Side-chain substitutions in a minibinder against HypA

The target is the hydrogenase maturation factor HypA from Chloroflexota: MISNPRMRELAAIQSILTKALLQARESNAKRIKSLRVALGEISELDRDSIQKHWDELSRGTPAERAQLHFRLIHAEVQCMACFKKYHPLDGKIHCPHCGSYGAKVLSGEEFYLEAIELDDE

The starting binder has 64 residues: QNVRFDSLTDAEIIRLFYILIEARAEKRGISEEEVIEEFEEVYNSMSPEDQEEFLEAFREFVAQ

Predicted complex (target, then binder):
Amino acid sequence: MISNPRMRELAAIQSILTKALLQARESNAKRIKSLRVALGEISELDRDSIQKHWDELSRGTPAERAQLHFRLIHAEVQCMACFKKYHPLDGKIHCPHCGSYGAKVLSGEEFYLEAIELDDE
Amino acid sequence: QNVRFDSLTDAEIIRLFYILIEARAEKRGISEEEVIEEFEEVYNSMSPEDQEEFLEAFREFVAQ
Repeated sequence: MISNPRMRELAAIQSILTKALLQARESNAKRIKSLRVALGEISELDRDSIQKHWDELSRGTPAERAQLHFRLIHAEVQCMACFKKYHPLDGKIHCPHCGSYGAKVLSGEEFYLEAIELDDE
Repeated sequence: QNVRFDSLTDAEIIRLFYILIEARAEKRGISEEEVIEEFEEVYNSMSPEDQEEFLEAFREFVAQ
């Protein structure tokens, strides 16, 4: 079942915030200067909405005012009927080679914290 | 308290939220209980469907 996009975006942001705070705590850092987030092209997460909610949810934490940088991950799927790989145009999963609608996502649905930059001073 | 992100139980999800609660309490100079109450008020205002979707999605994203 397709989740409510607002709940998924809230959960996504909370997940990277929690991971960043854990890493900062383990490094005894008092502030996080920036975060790099891997974001899949077809993740169904809106980049502008993530940035907006990040500003709200990071407030009152060591990650407040930290810069949020995205690295976009190219989408690729594999047809499960003919096994050819293709880039889904406009999120469409109709195989351009055989017409099948069954595809396995190989990349493009990612959302994870890739790195943080700590402010040691 | 090392946390493995590849498979998480409900209890482990709650522990990850505790990290956030602790950070907010320290930064804002308020008690953890007060932060927990604020979170619970927001969470309990959600429909049961939204609560389930939030937790399921959080588990999914934390595992990445």

The site centres on the target helix running from M7 to R25, with additions from the region around L57 to T61 and the strand bearing F111. The binder meets it mainly through helices 1 and 3. All structures and outcomes here are computed predictions, untested by experiment. Each design alters the baseline, meaning the best binder so far, and position numbers refer to the binder.

The first design substitutes V to W at position 62, and predicted binding goes up. In helix 3, valine touches target S15 and makes a backbone hydrogen bond to K19. Tryptophan keeps both and spreads over target T18, K19 and L22, probably burying more nonpolar surface. This becomes the baseline.

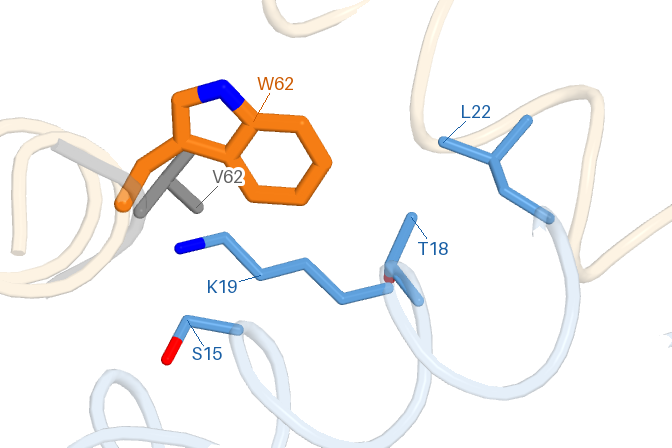
V to W at position 62, with the old side chain gray, the new one orange, and target S15, T18, K19 and L22 blue. These views use one predicted model apiece and draw its polar contacts as dashes; only those that persist from model to model count as bonds in the text.

In silico, F to I at position 17 should lower affinity. The helix 1 phenylalanine rests against target Q14, whereas isoleucine, apparently too short, finds no lasting partner. Binder I19 also loses target R25, and binder W62 loses target L22.

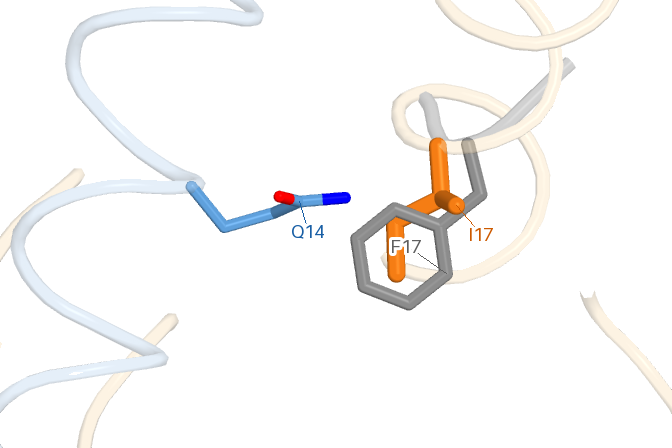
F to I at position 17, beside target Q14.

In this binder, E to W at position 22 reduces modelled binding. The helix 1 glutamate forms a salt bridge with target R25. Uncharged tryptophan cannot replace it and makes no stable contact, while binder F17 loses target Q14.

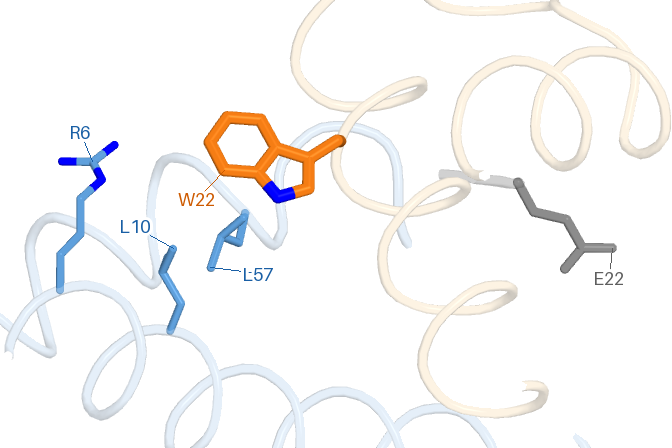
E to W at position 22, with the old binder laid onto the new pose near target R6, L10 and L57.

With I to T at position 19, the binder is expected to bind less strongly. Isoleucine in helix 1 lies against target L21, L22 and R25, but threonine only grazes R25. A small polar residue seems ill suited to covering the two leucines.

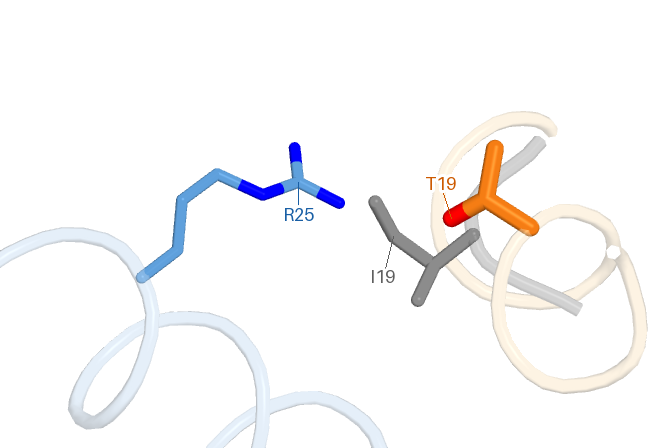
I to T at position 19 near target R25, with the old binder laid onto the new pose.

For F to N at position 58, predicted binding falls sharply. The helix 3 ring lies over target Q14 and S15. Losing that cover may be the cause, but the new design cannot be placed reliably, so its contacts are unknown.

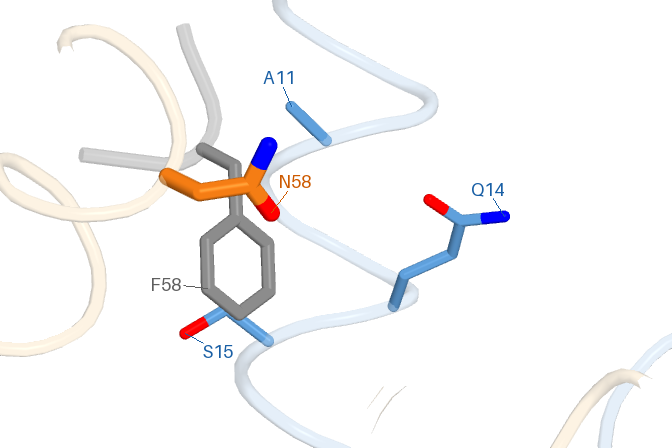
F to N at position 58, with target A11, Q14 and S15.

By computation, F to L at position 58 should leave affinity about the same. Leucine retains target Q14 and S15 and adds A11, although binder I19 loses target R25. Hydrophobic bulk thus appears to matter more here than aromaticity. The baseline keeps F58.

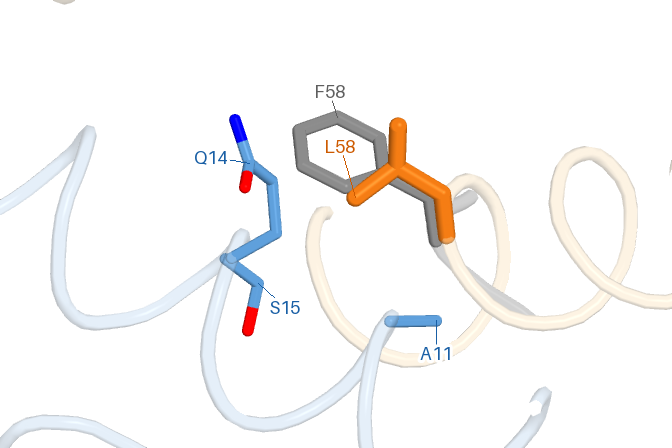
F to L at position 58, with target A11, Q14 and S15.

Substituting M to F at position 46 greatly boosts predicted binding. Methionine in this loop touches only target M7, while phenylalanine reaches L10 too, plausibly fitting the nonpolar patch better. Binder R24 also gains a hydrogen bond to the backbone of target R59. F46 joins W62 in the baseline.

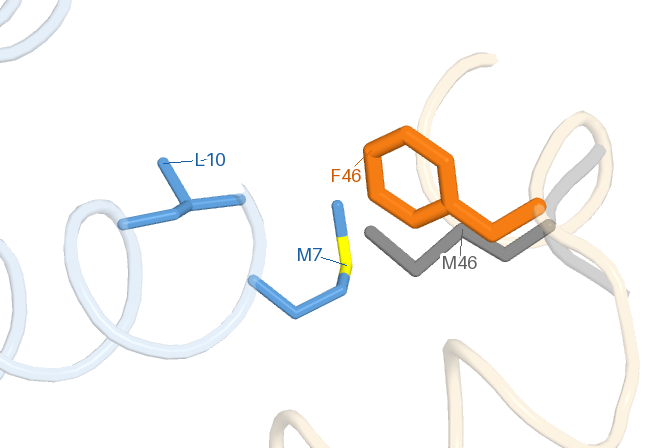
M to F at position 46, with target M7 and L10.

If the binder takes F to Q at position 61, it is predicted to bind far less strongly. The helix 3 ring contacts target R8, A11, A12, L45 and F111. Glutamine touches target A12, S15 and I16 and hydrogen bonds to the F111 backbone, which apparently does not repay the lost hydrophobic packing.

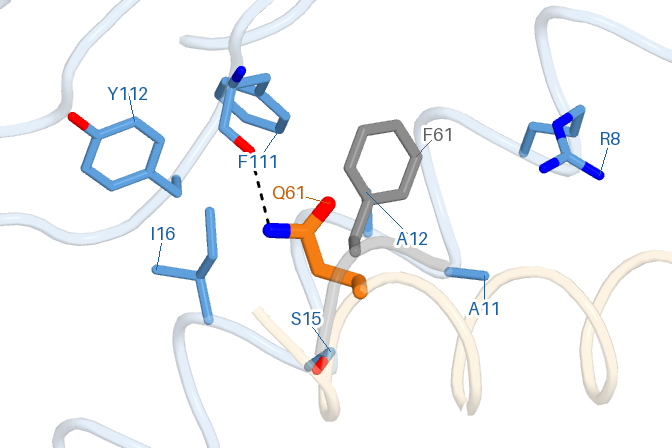
F to Q at position 61, with target residues including R8, A12, S15 and F111.

With D to F at position 50 and F to W at position 54, modelled binding drops steeply. In the baseline's helix 3, aspartate hydrogen bonds to target N4 and touches M7, while phenylalanine meets target L10, A11 and Q14. No dependable pose emerges, and this pair alone cannot assign blame.

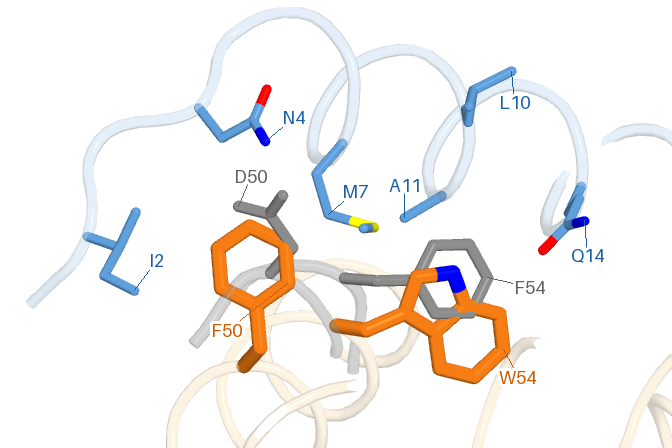
D to F at position 50 and F to W at position 54, near target N4, M7, L10 and Q14.

In silico, F to W at position 54 alone should greatly lower affinity. Tryptophan keeps target L10, A11 and Q14, adds M7 and hydrogen bonds to Q14. However, binder E53 loses its hydrogen bond to target S3, and binder F61 loses target A11. The larger ring may gain its contacts by displacing its neighbours.

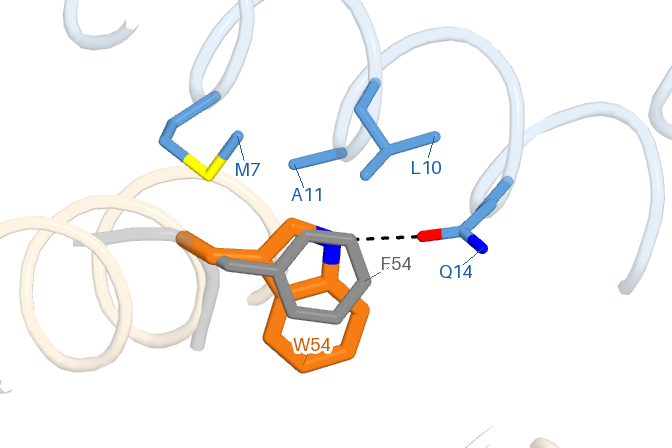
F to W at position 54, with target M7, L10, A11 and Q14.

In this binder, F to Y at position 54 strongly reduces predicted binding. Tyrosine trades target Q14 for M7, and binder A23, R24 and R28 lose contacts with target L21, R59 and G60, respectively. Even an added hydroxyl seems enough to disturb the fit.

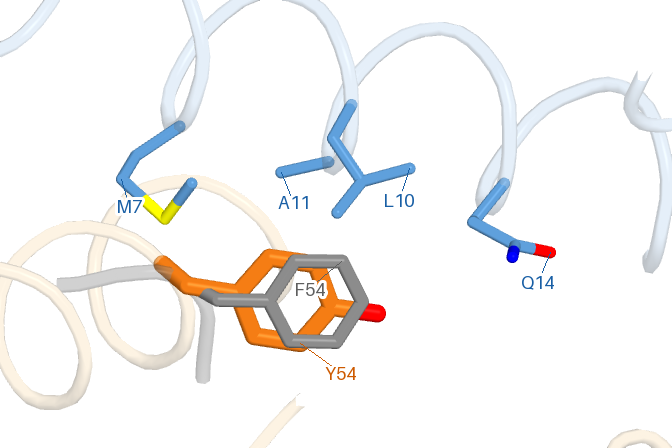
F to Y at position 54, with target M7, L10, A11 and Q14.

Given R to L at position 24 and F to L at position 58, the binder is expected to bind much less strongly. The helix 1 arginine hydrogen bonds to the backbone of target L57 and R59, whereas leucine merely touches target G60 and T61. Binder L58 now meets only target A11. Since L58 is tolerated in an earlier baseline, the lost hydrogen bonds are the likelier cause, though the substitutions may interact.

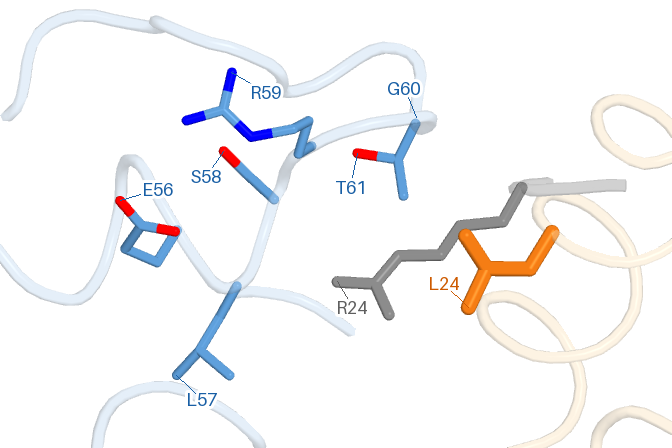
R to L at position 24, beside target E56 through T61.

For A to S at position 23 with F to Y at position 61, predicted binding goes down. The helix 1 alanine sits against target L21, which serine only brushes. Tyrosine gains a hydrogen bond to target E44 but gives up R8 and A11. Either loss of packing could be responsible.

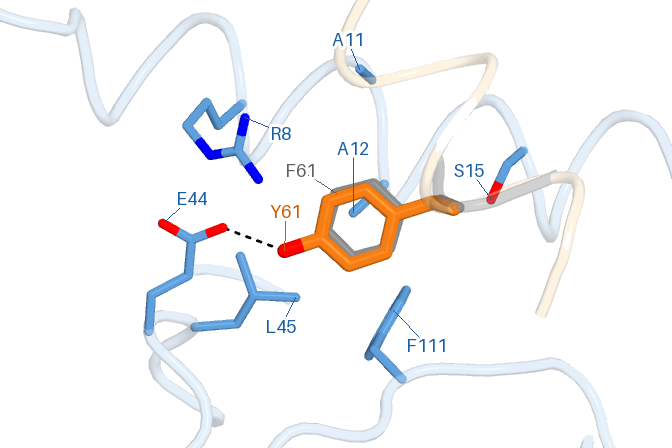
F to Y at position 61, with target residues including A12, E44, L45 and F111.

By computation, I to H at position 19 with E to Q at position 53 should lower affinity greatly. Histidine hydrogen bonds to target R25 but leaves L21. In helix 3, glutamine keeps the bond to the target N4 backbone but loses the S3 hydrogen bond and M7 contact. The two effects cannot be separated.

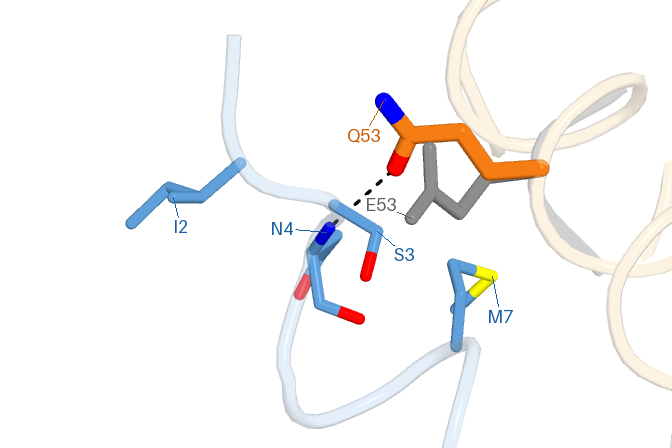
E to Q at position 53, with target I2, S3, N4 and M7.

Combining E to D at position 22 with F to N at position 54 severely reduces modelled binding. The shorter acid may struggle to reach target R25, and asparagine lacks a ring to cover target L10 and A11. Both ideas are conjecture, because the pose is uncertain.

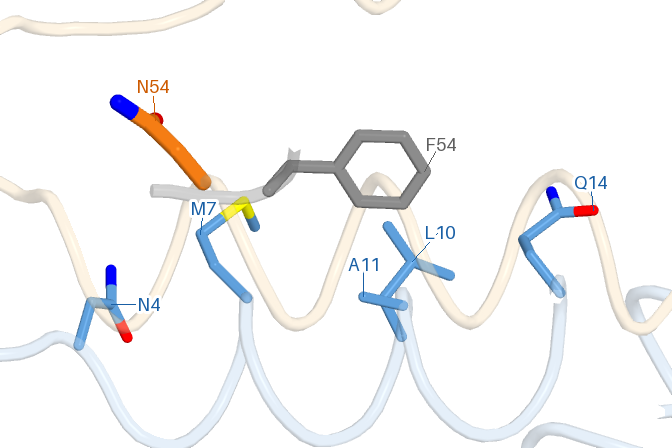
F to N at position 54, with the variant laid onto the earlier pose near target M7, L10, A11 and Q14.

If the binder takes E to Q at position 52 and F to A at position 61, it is predicted to bind far less strongly. Position 52 in helix 3 has no persistent target contact before or after. Alanine retains only target A12 of the ring's partners, making it the more probable cause.

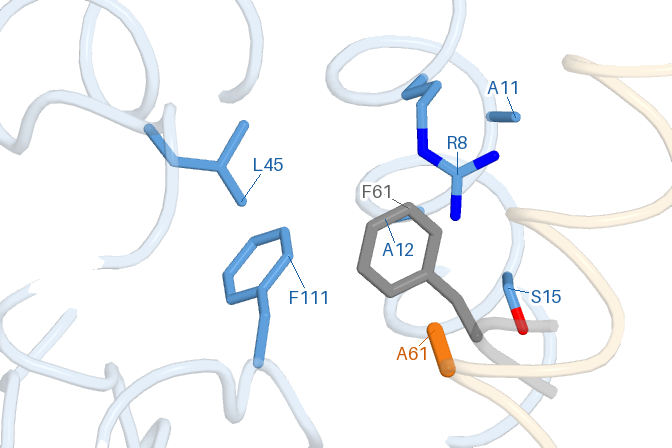
F to A at position 61, with target R8, A11, A12, S15, L45 and F111.

With K to F at position 27 and F to S at position 61, predicted binding goes up. The helix 1 lysine touches target G60 and T61 but sits near the like charge of R31. Phenylalanine removes that charge and lies against all three, plus target P62. Serine keeps only target A12 of the old contacts and hydrogen bonds to S15. Relieved repulsion and new contacts may outweigh the lost ring, but neither substitution is tested alone. Both enter the baseline.

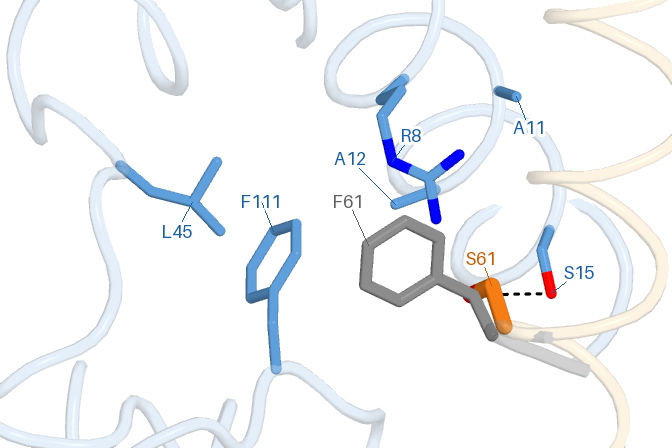
F to S at position 61, with target R8, A11, A12, S15, L45 and F111.

In silico, F to H at position 46 should sharply lower affinity. In this baseline phenylalanine touches target M7, and so does histidine, so the contacts do not explain the drop. A more polar ring may simply suit methionine less well.

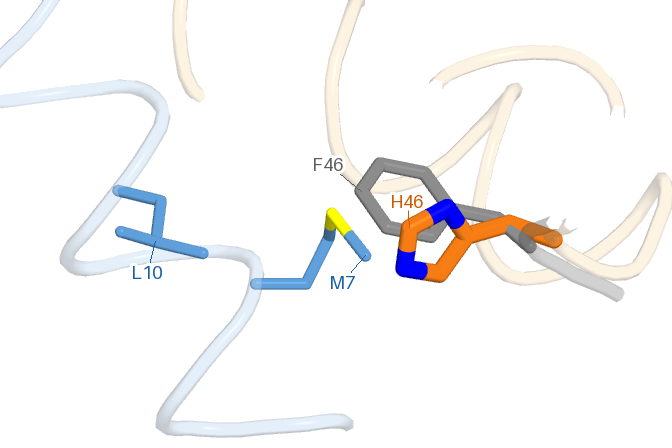
F to H at position 46, with target M7 and L10.

The best design carries F27, F46, S61 and W62, and is predicted to bind far better than the starting binder, with a confidently modelled interface. Its sequence is: QNVRFDSLTDAEIIRLFYILIEARAEFRGISEEEVIEEFEEVYNSFSPEDQEEFLEAFRESWAQ

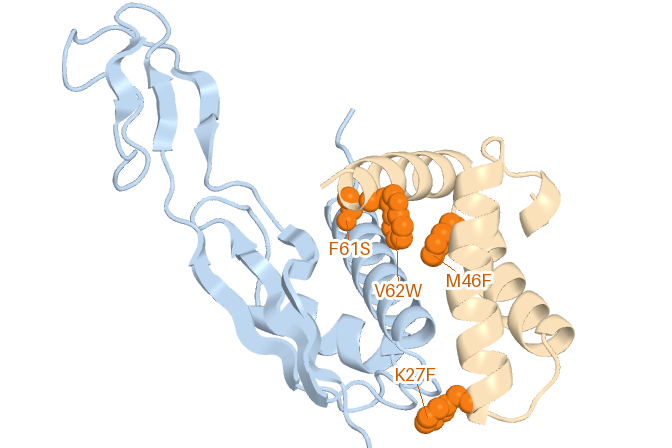
The final complex, with the target pale blue, the binder pale orange, and side chains that differ from the start as orange spheres.

Against this target, the predictions favor hydrophobic cover along its helix: binder F46 and F54 at the target's M7 to A11 end, phenylalanine or leucine at position 58 over target Q14 and S15, and binder W62 and I19 toward target T18 to L22. They also favor keeping binder F17, along with E22 for its salt bridge and probably R24 for its hydrogen bonds to the target backbone. Phenylalanine at position 27 and serine at position 61 are favored as a pair, while every other design that replaces binder F61 fares worse.

The predictions disfavor polar residues at positions 19, 46 and 58, and rings larger than phenylalanine at position 54. A positive charge beside target R31 is probably worth avoiding too, and a new hydrogen bond seldom appears to make up for lost packing on this surface.